The target is the uncharacterized protein YDL144C from Saccharomyces cerevisiae.

Target sequence: MSRILVIGAGGVGVITALSLWLKKESDVSLVVRSDYDRVLKHGYTIESCDYGRLEGWRPHHIYSSVEDAASAADNQGYNYIVVTTKNIIDGPVNSRVSNIIRPVLEKNKELHGPQLTTHILLVQNGIDIEKEIWAEFPREQYRYTVLSGIQLIGSTKIGSGHISQVGQDHLSCGAFDPQDAAAIQAANDFVRMYSNEGQNFVEFDPRVRYSRWKKLLYNAAINTSTALVGLDVPRCLEFGVNKKSTEIEVFHPAMREIIAIAASEGIIIEEEFITMFTEITRKKVFKPSMCVDCEKGQLMELEVILGNPIRIAKRNGVATPTLSILYNLLVLVQAKLKERKGLLKFDEKTATLVDE

Starting nanobody, numbered sequentially along the chain: EVQLVESGGGLVKPGGSLRLSCAASGFTFSDYAAAWFRQAPGKEREFVSAISSGGRTVYADSVKGRFTISRDNAKNSLYLQMNSLRAEDTAVYYCAAKYPKTYNRGQYDYWGQGTLVTVSS

Predicted starting complex, target first:
């Protein structure tokens, strides 16, 4: 029976833990930070279009921190670490994925040395998100694989311990290194453990970097634009000049820039996806996740969605006028969010940033 | 043993045309994505165009409509047809190839030595 630690207890993380728990093939642990005491006493209330209504539900184990999960007296080592947190690399240092998972990797190594391979599944947006793992955990010292999870799901935490899932769960899981046989096997095993008799849709992804660059067309053009202006997708499209300027002057150019950047990395994305992604939410009064995060006063995944592709573009000589404008304006929005959270202070008497 | 060899560079007047070729050997070219990059004197290398193993193409904005990338897998060759050449197209042009399943660095795996294109009155 695989031992699985799910890190992050938002809408995605809780449904991930539930799907694994329902399959009865895994020992499922969930890290629950702010809701820990509520969930410990009362469990989750879950309203799921896939799995029905559950009251008082808990996975097999809950912990208030990753450190507690790693140091638990009965911890026999986790086979999988599933990271569902937002990847805010310009945020607090403890939000770095490498720092989040380090206690578990160290404990697995202490318990098993080279005998246990730890499968790290990143269910996060963006590109180049795996590179921090490879840089921080040398293969000479750690036994692990890095897997990609692309999850399309309409699941939201609507209150403490209360999850509402209105969109069917669709997960694509694969290996970041498609030549790593252990990673491929681990991804296929996860697809099997996650699949629930047609209640969800889960598939193996043989080309995870292609899939992530393709999804970035939507994230880098539409998530970013909606977050900047605070509008759902249909309003962005309808409010444009002649009902056309948003797609013609913002969405399409941004997407073409992403296609060129991907191509400069040897990943060829079909231009037909520009139209597909422009149309997929045109008639759905829907705010993408970055827009929702911004409205909740939460930091955005700005660097992995815009910063990383722009840095690749600079290295490879790809022009990004549209992405660069979006990025630089959103840097200001992110700074505003940081200031409201007390992570940044501006001295109004001197009109300068306060050093700490 | 792996080689990418560019040819077809030379001197051309503004508004003229050139066709670059890249001969691949030592690997199964038909499985690879291929690309052209260029580097002007004193500048950083920049992306020009790419083509998938199946023939899908991508162009940098600066060359769209003027340049055409193509491949002939039977001849293990990559081509760049350059029309309406401008002075700013002056550069050394490099052929590159990438196996789509090799993601360890995100860069092209194999590179040629380059061929010089000079666009000058």
């Amino acid at each position: 029976m695989s031992r699985i630690l799910v890190i992050g207890a938002g809408g995605v993380g809780v449904i991930t833990a539930l799907s694994l728990w329902l399959k009865k093939e895994s020992d499922v642990s969930l890290v629950v930070r702010s809701d820990y005491d509520r969930v410990l006493k009362h469990g989750y209330t879950i309203e799921s279009c896939d799995y029905g209504r559950l009251e008082g539900w808990r996975p097999h184990h809950i912990y208030s921190s990753v450190e507690d999960a790693a140091s638990a007296a009965d911890n026999q080592g986790y086979n999988y670490i599933v990271v569902t947190t937002k990847n805010i690399i310009d945020g607090p240092v403890n939000s770095r994925v490498s720092n989040i998972i380090r206690p578990v990797l160290e404990k697995n190594k202490e318990l098993h040395g080279p005998q246990l391979t730890t499968h790290i599944l990143l269910v996060q947006n963006g590109i180049d998100i795996e590179k921090e793992i490879w840089a921080e955990f040398p293969r000479e010292q750690y036994r692990y694989t890095v897997l990609s999870g692309i999850q399309l799901i309409g699941s939201t935490k609507i209150g403490s311990g209360h999850i509402s899932q209105v969109g069917q769960d669709h997960l694509s899981c694969g290996a970041f290194d498609p030549q790593d046989a252990a990673a491929i096997q681990a991804a296929n095993d996860f697809v099997r453990m996650y699949s629930n008799e047609g209640q969800n849709f889960v598939e193996f992804d043989p080309r995870v970097r292609y899939s992530r660059w393709k999804k970035l067309l939507y994230n880098a053009a539409i998530n970013t634009s909606t977050a900047l202006v605070g509008l759902d997708v249909p309003r962005c499209l309808e409010f444009g000049v002649n009902k056309k300027s948003t797609e013609i002057e913002v969405f399409h150019p941004a997407m073409r820039e992403i296609i060129a950047i991907a191509a400069s990395e040897g990943i060829i994305i079909e231009e037909e996806f520009i139209t597909m992604f422009t149309e997929i939410t045109r008639k759905k009064v829907f705010k993408p996740s970055m827009c929702v995060d911004c409205e909740k006063g939460q930091l955005m995944e700005l660097e992995v969605i815009l910063g990383n592709p722009i840095r690749i573009a600079k290295r490879n000589g790809v022009a990004t006028p549209t992405l660069s404008i979006l990025y630089n304006l959103l840097v200001l929005v992110q700074a505003k969010l940081k200031e409201r959270k007390g992570l940044l202070k501006f001295d109004e008497k001197t009109a300068t940033l306060v050093d700490e | 043993e792996v080689q990418l060899v560019e040819s077809g560079g030379g001197l051309v007047k503004p508004g003229g045309s050139l066709r670059l070729s890249c001969a691949a050997s030592g690997f199964t070219f038909s499985d690879y994505a291929a690309a052209w990059f260029r580097q002007a004197p004193g500048k950083e290398r920049e992306f020009v165009s790419a083509i998938s193993s199946g023939g899908r193409t991508v162009y940098a904005d600066s060359v769209k409509g003027r340049f055409t990338i193509s491949r002939d897998n039977a001849k293990n060759s990559l081509y760049l047809q350059m029309n309406s050449l401008r002075a700013e197209d002056t550069a050394v042009y490099y052929c590159a190839a990438k196996y789509p399943k090799t993601y360890n660095r995100g860069q092209y795996d194999y590179w040629g030595q380059g061929t010089l294109v000079t666009v000058s009155s």

Every structure here is computed, and every verdict on binding is a prediction from a modelled interface, not a measurement.

## Step 1: Positions 98, 106 and 108

We begin in the binder's CDR3. Arginine in place of Lys98, histidine in place of Gly106 and tryptophan in place of Tyr108 are together predicted to reduce affinity sharply. Arg98 hydrogen-bonds to the target's Glu265 backbone but sits near its Arg209, possibly causing repulsion. Trp108 trades backbone hydrogen bonds with target Ala263 and Gly266 for one with Ser264, while His106 finds no steady partner.

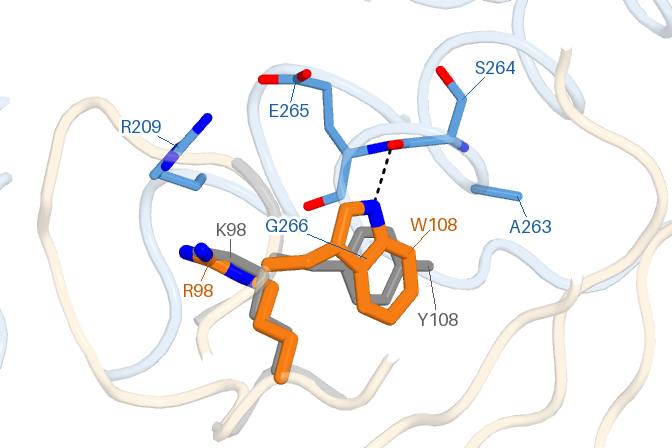
Arginine in place of Lys98 and tryptophan in place of Tyr108, old side chains gray and new orange, with target Arg209 and Ala263 to Gly266 in blue. Here and below, any dashes link polar atoms that lie close in one sampled model; the discussion ignores those that don't recur across predictions.

## Step 2: Positions 31, 101 and 105

Introducing serine in place of Asp31, arginine in place of Lys101 and tryptophan in place of Arg105 greatly lowers predicted affinity. Trp105 rests against target Lys131 and Trp134, where arginine only grazed Lys131. The other two positions make little or no contact either way, so the contacts don't explain the loss.

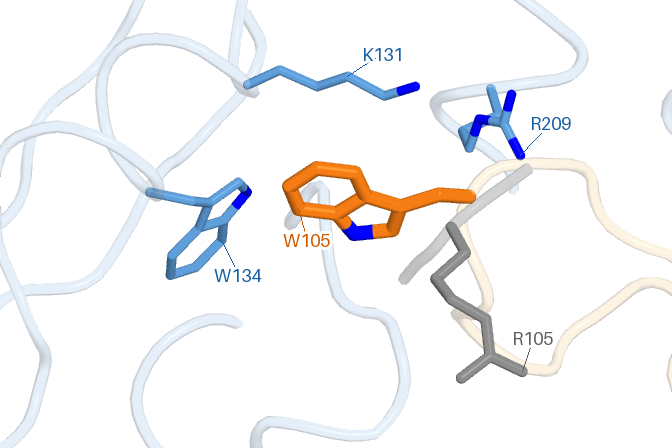
Tryptophan in place of Arg105, with target Lys131, Trp134 and Arg209.

## Step 3: Positions 104 and 105

With lysine in place of Asn104 and tryptophan in place of Arg105, computed affinity slips. Position 104 gains a backbone hydrogen bond to target Arg209, and Trp105 lies against target Glu130, Lys131 and Trp134. But binder Tyr108 loses contact with target Ser264, and a lysine near Arg209 may be unwelcome.

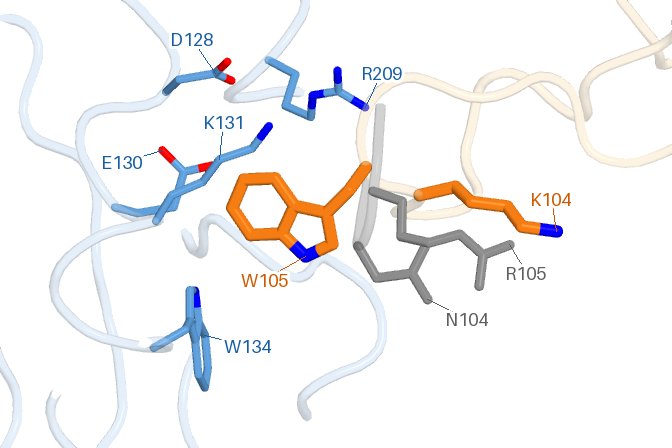
Lysine in place of Asn104 and tryptophan in place of Arg105, with target Glu130, Lys131, Trp134 and Arg209.

## Step 4: Positions 58, 104 and 106

In the variant with phenylalanine in place of Val58, isoleucine in place of Asn104 and glutamate in place of Gly106, predicted recognition is far poorer than in the incumbent, still our starting design. Val58, in CDR2, nestled against the target's helical Ile259, Ala260 and Ala263. A ring may be too bulky there, but this variant cannot be placed reliably, so that is conjecture.

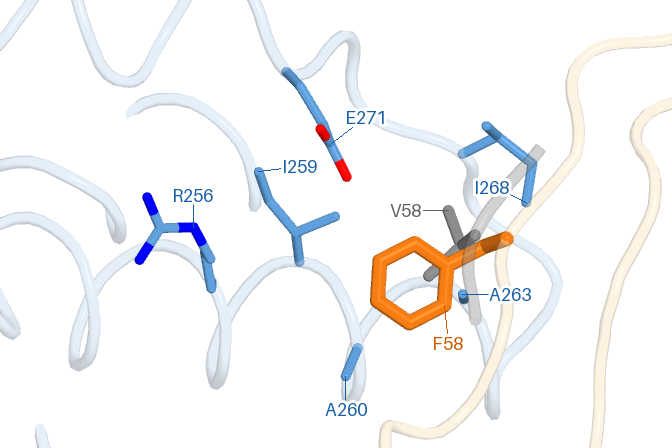
Phenylalanine in place of Val58, with target Ile259, Ala260, Ala263 and Ile268.

## Step 5: Positions 31 and 105

Serine in place of Asp31, with histidine in place of Arg105, slightly weakens modelled binding. Position 31 still has no steady partner, while His105 meets target Lys131 and Trp134. Again, extra contact there doesn't guarantee a gain.

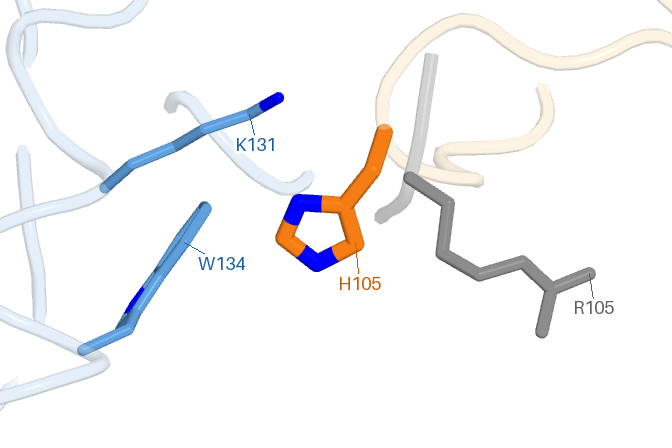
Histidine in place of Arg105, with target Lys131 and Trp134.

## Step 6: Positions 99, 105 and 108

Combining asparagine in place of Tyr99, tryptophan in place of Arg105 and tryptophan in place of Tyr108 helps predicted binding slightly. Trp105 covers target Lys131 and Trp134, Trp108 bonds to the target's Ser264 backbone, and binder Tyr103 gains a hydrogen bond to Trp134. Both tryptophans have appeared in losing variants, so their pairing may matter, or Asn99 may act indirectly, having no steady contact itself. All three replacements enter the new incumbent.

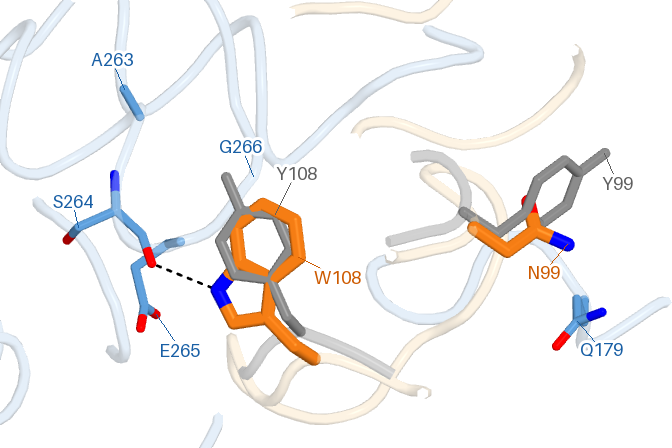
Tryptophan in place of Tyr108 and asparagine in place of Tyr99, with target Gln179 and Ala263 to Gly266.

## Step 7: Positions 102, 105 and 108

Leucine in place of Thr102, isoleucine in place of Trp105 and tyrosine in place of Trp108 are predicted to reduce affinity relative to the incumbent. Position 102 loosens against target Gln179, and Ile105 keeps target Lys131 but loses Trp134. Tyr108 recovers its original hydrogen bonds, apparently without making up for the lost packing.

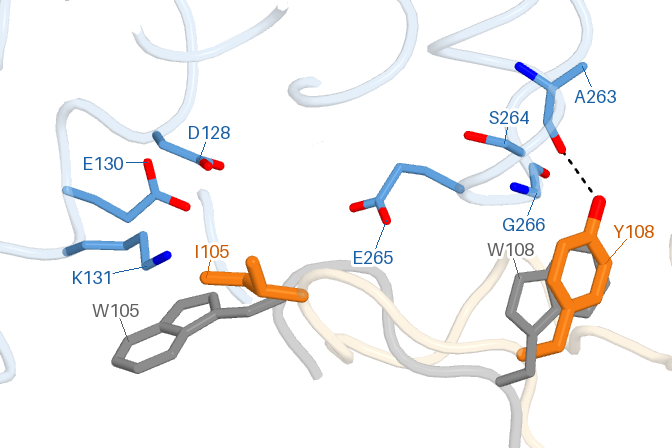
Isoleucine in place of Trp105 and tyrosine in place of Trp108, with target Lys131 and Ala263 to Gly266.

## Step 8: Positions 99 and 104

Introducing threonine in place of Asn99 and lysine in place of Asn104 lowers expected affinity. Neither position steadily touches the target before or after, so the contacts offer no explanation.

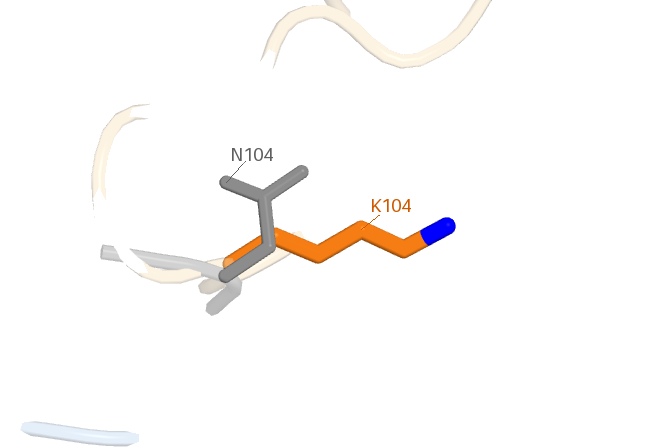
Lysine in place of Asn104, with no target residue near enough to draw.

## Step 9: Positions 60, 104 and 106

With valine in place of Ala60, arginine in place of Asn104 and histidine in place of Gly106, predicted affinity climbs. Where glycine hardly reached the target, His106 hydrogen-bonds to its Asp128, Lys131, Glu265 and Arg315 and leans on Ile312. Histidine can donate and accept hydrogen bonds, which suits such mixed charges.

Arg104 adds a backbone hydrogen bond to target Arg209, while Val60 makes no lasting contact. Remember that His106 found no partner in step 1, so its fit probably depends on the surrounding loop. We carry all three forward.

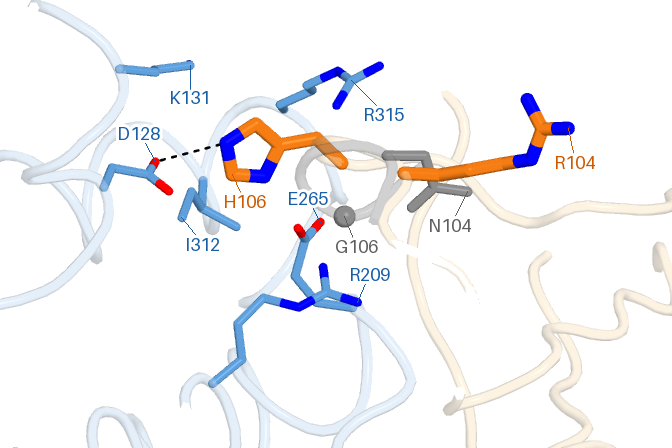
Histidine in place of Gly106 and arginine in place of Asn104, with target Asp128, Lys131, Arg209, Glu265, Ile312 and Arg315.

## Step 10: Positions 60, 61 and 106

With alanine in place of Val60, glutamate in place of Asp61 and glycine in place of His106, modelled recognition is poorer than in the incumbent. Neither framework position engages the target, so losing histidine's network is the likeliest cause, although this step doesn't isolate it.

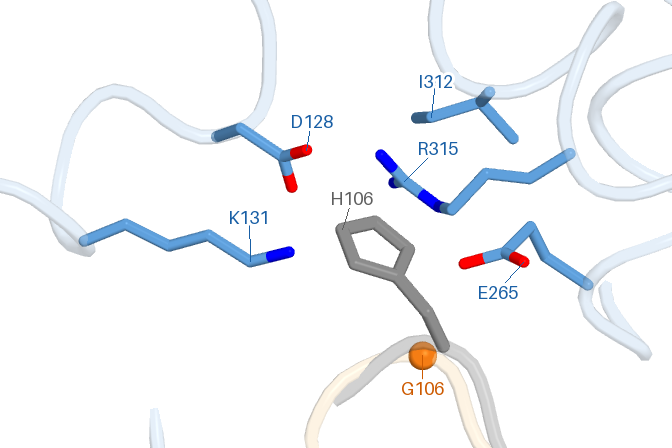
Glycine in place of His106, with target Asp128, Lys131, Glu265, Ile312 and Arg315.

## Step 11: Positions 102, 106 and 108

Glycine in place of Thr102, valine in place of His106 and threonine in place of Trp108 leave predicted binding about unchanged. Positions 106 and 108 lose all steady contact. New contacts may compensate: Gly102 makes a backbone hydrogen bond to target Arg209, binder Ala33 meets target Gly266, and binder Phe37 meets target Ser264 and Asn316. The incumbent stays.

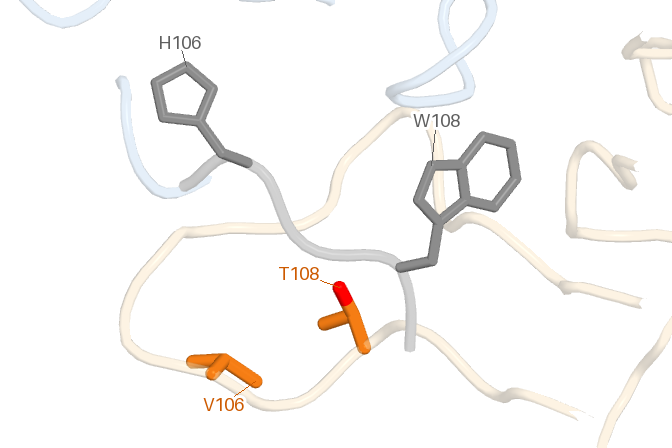
Valine in place of His106 and threonine in place of Trp108, the old binder overlaid on the new pose, with no target residue near enough to draw.

## Step 12: Positions 33, 98 and 105

Combining valine in place of Ala33, arginine in place of Lys98 and tyrosine in place of Trp105 helps computed binding slightly. In CDR1, alanine only brushed target Gly266, whereas valine presses against it and Ile268. That added nonpolar contact plausibly supplies the gain, since Arg98 repeats lysine's contacts and Tyr105 keeps only target Lys131. All three join the incumbent.

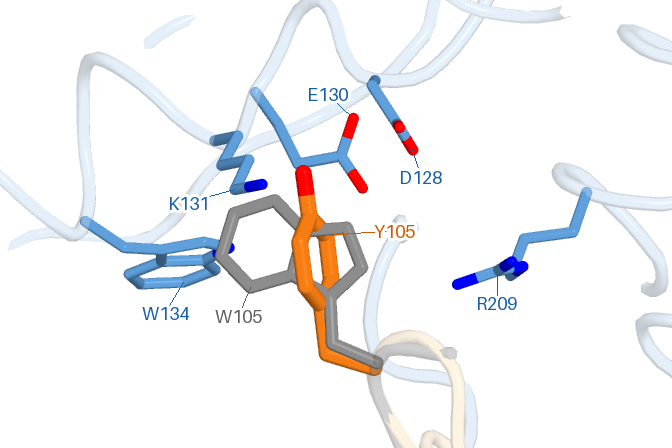
Tyrosine in place of Trp105, with target Glu130, Lys131 and Trp134.

## Step 13: Position 102

Asparagine in place of Thr102 is predicted to roughly preserve affinity. It exchanges packing against target Gln179 for a backbone hydrogen bond to Arg209, while binder Tyr103 lets go of target Glu130, Phe176 and Pro178. Gains and losses seem to cancel, and we keep threonine.

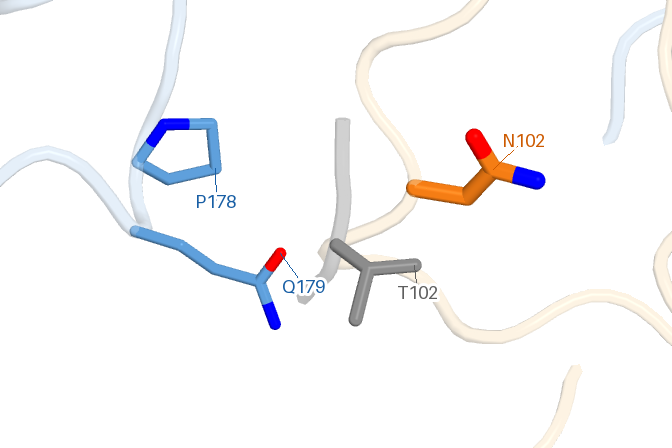
Asparagine in place of Thr102, with target Pro178 and Gln179.

## Step 14: Positions 105 and 106

Introducing glutamate in place of Tyr105 and threonine in place of His106 keeps predicted affinity about level. Both positions disengage, while binder Val58 picks up target Ala260 and binder Arg98 picks up target Gly266. These small gains don't readily explain the tolerance. Neither replacement is kept.

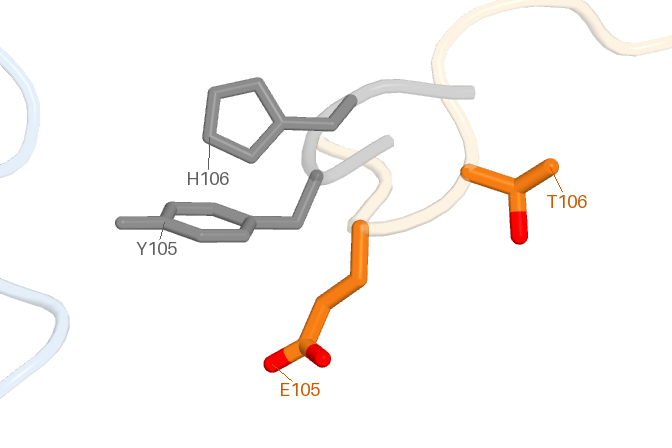
Glutamate in place of Tyr105 and threonine in place of His106, the old binder overlaid on the new pose, with no target residue near enough to draw.

## What the predictions favor

The best design comes from step 12, and it is predicted to bind far better than the start, with a confidently modelled interface.

Final sequence: EVQLVESGGGLVKPGGSLRLSCAASGFTFSDYVAAWFRQAPGKEREFVSAISSGGRTVYVDSVKGRFTISRDNAKNSLYLQMNSLRAEDTAVYYCAARNPKTYRYHQWDYWGQGTLVTVSS

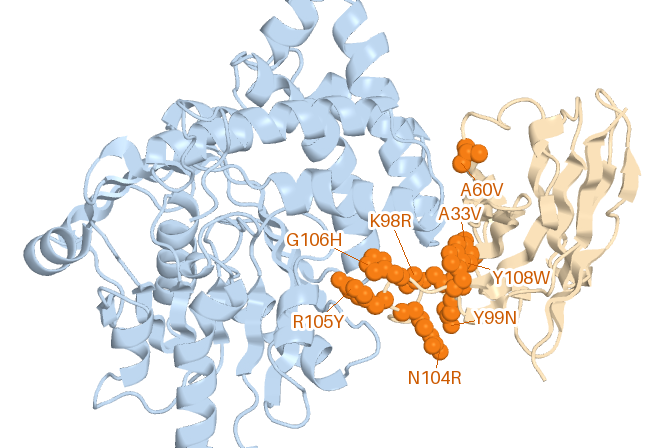
The whole final complex, target pale blue and binder pale orange, with side chains that differ from the start as orange spheres.

So what does this target want? The predictions favor nonpolar packing around its Ile259 to Ile268 stretch, supplied by binder Val33, Phe47 and Val58. Alongside them, Arg98 and Trp108 donate hydrogen bonds to the target's backbone, and binder Lys64 pairs with target Glu271.

In CDR3, they favor rings that can also form hydrogen bonds. Tyr103 lies along target Phe176 to Pro178 and bonds to Glu130 and Trp134, while His106 links target Asp128, Glu265 and Arg315. An aromatic at 105, against target Lys131, features in every improved design, though also in losing ones.

They argue against returning to glycine at 106 once histidine is engaged and, more tentatively, against lysine at 104 or bulk at 58. These replacements all come in groups, and some variants give up contacts at 105, 106 or 108 with little predicted cost, so judge each side chain together with its neighbors.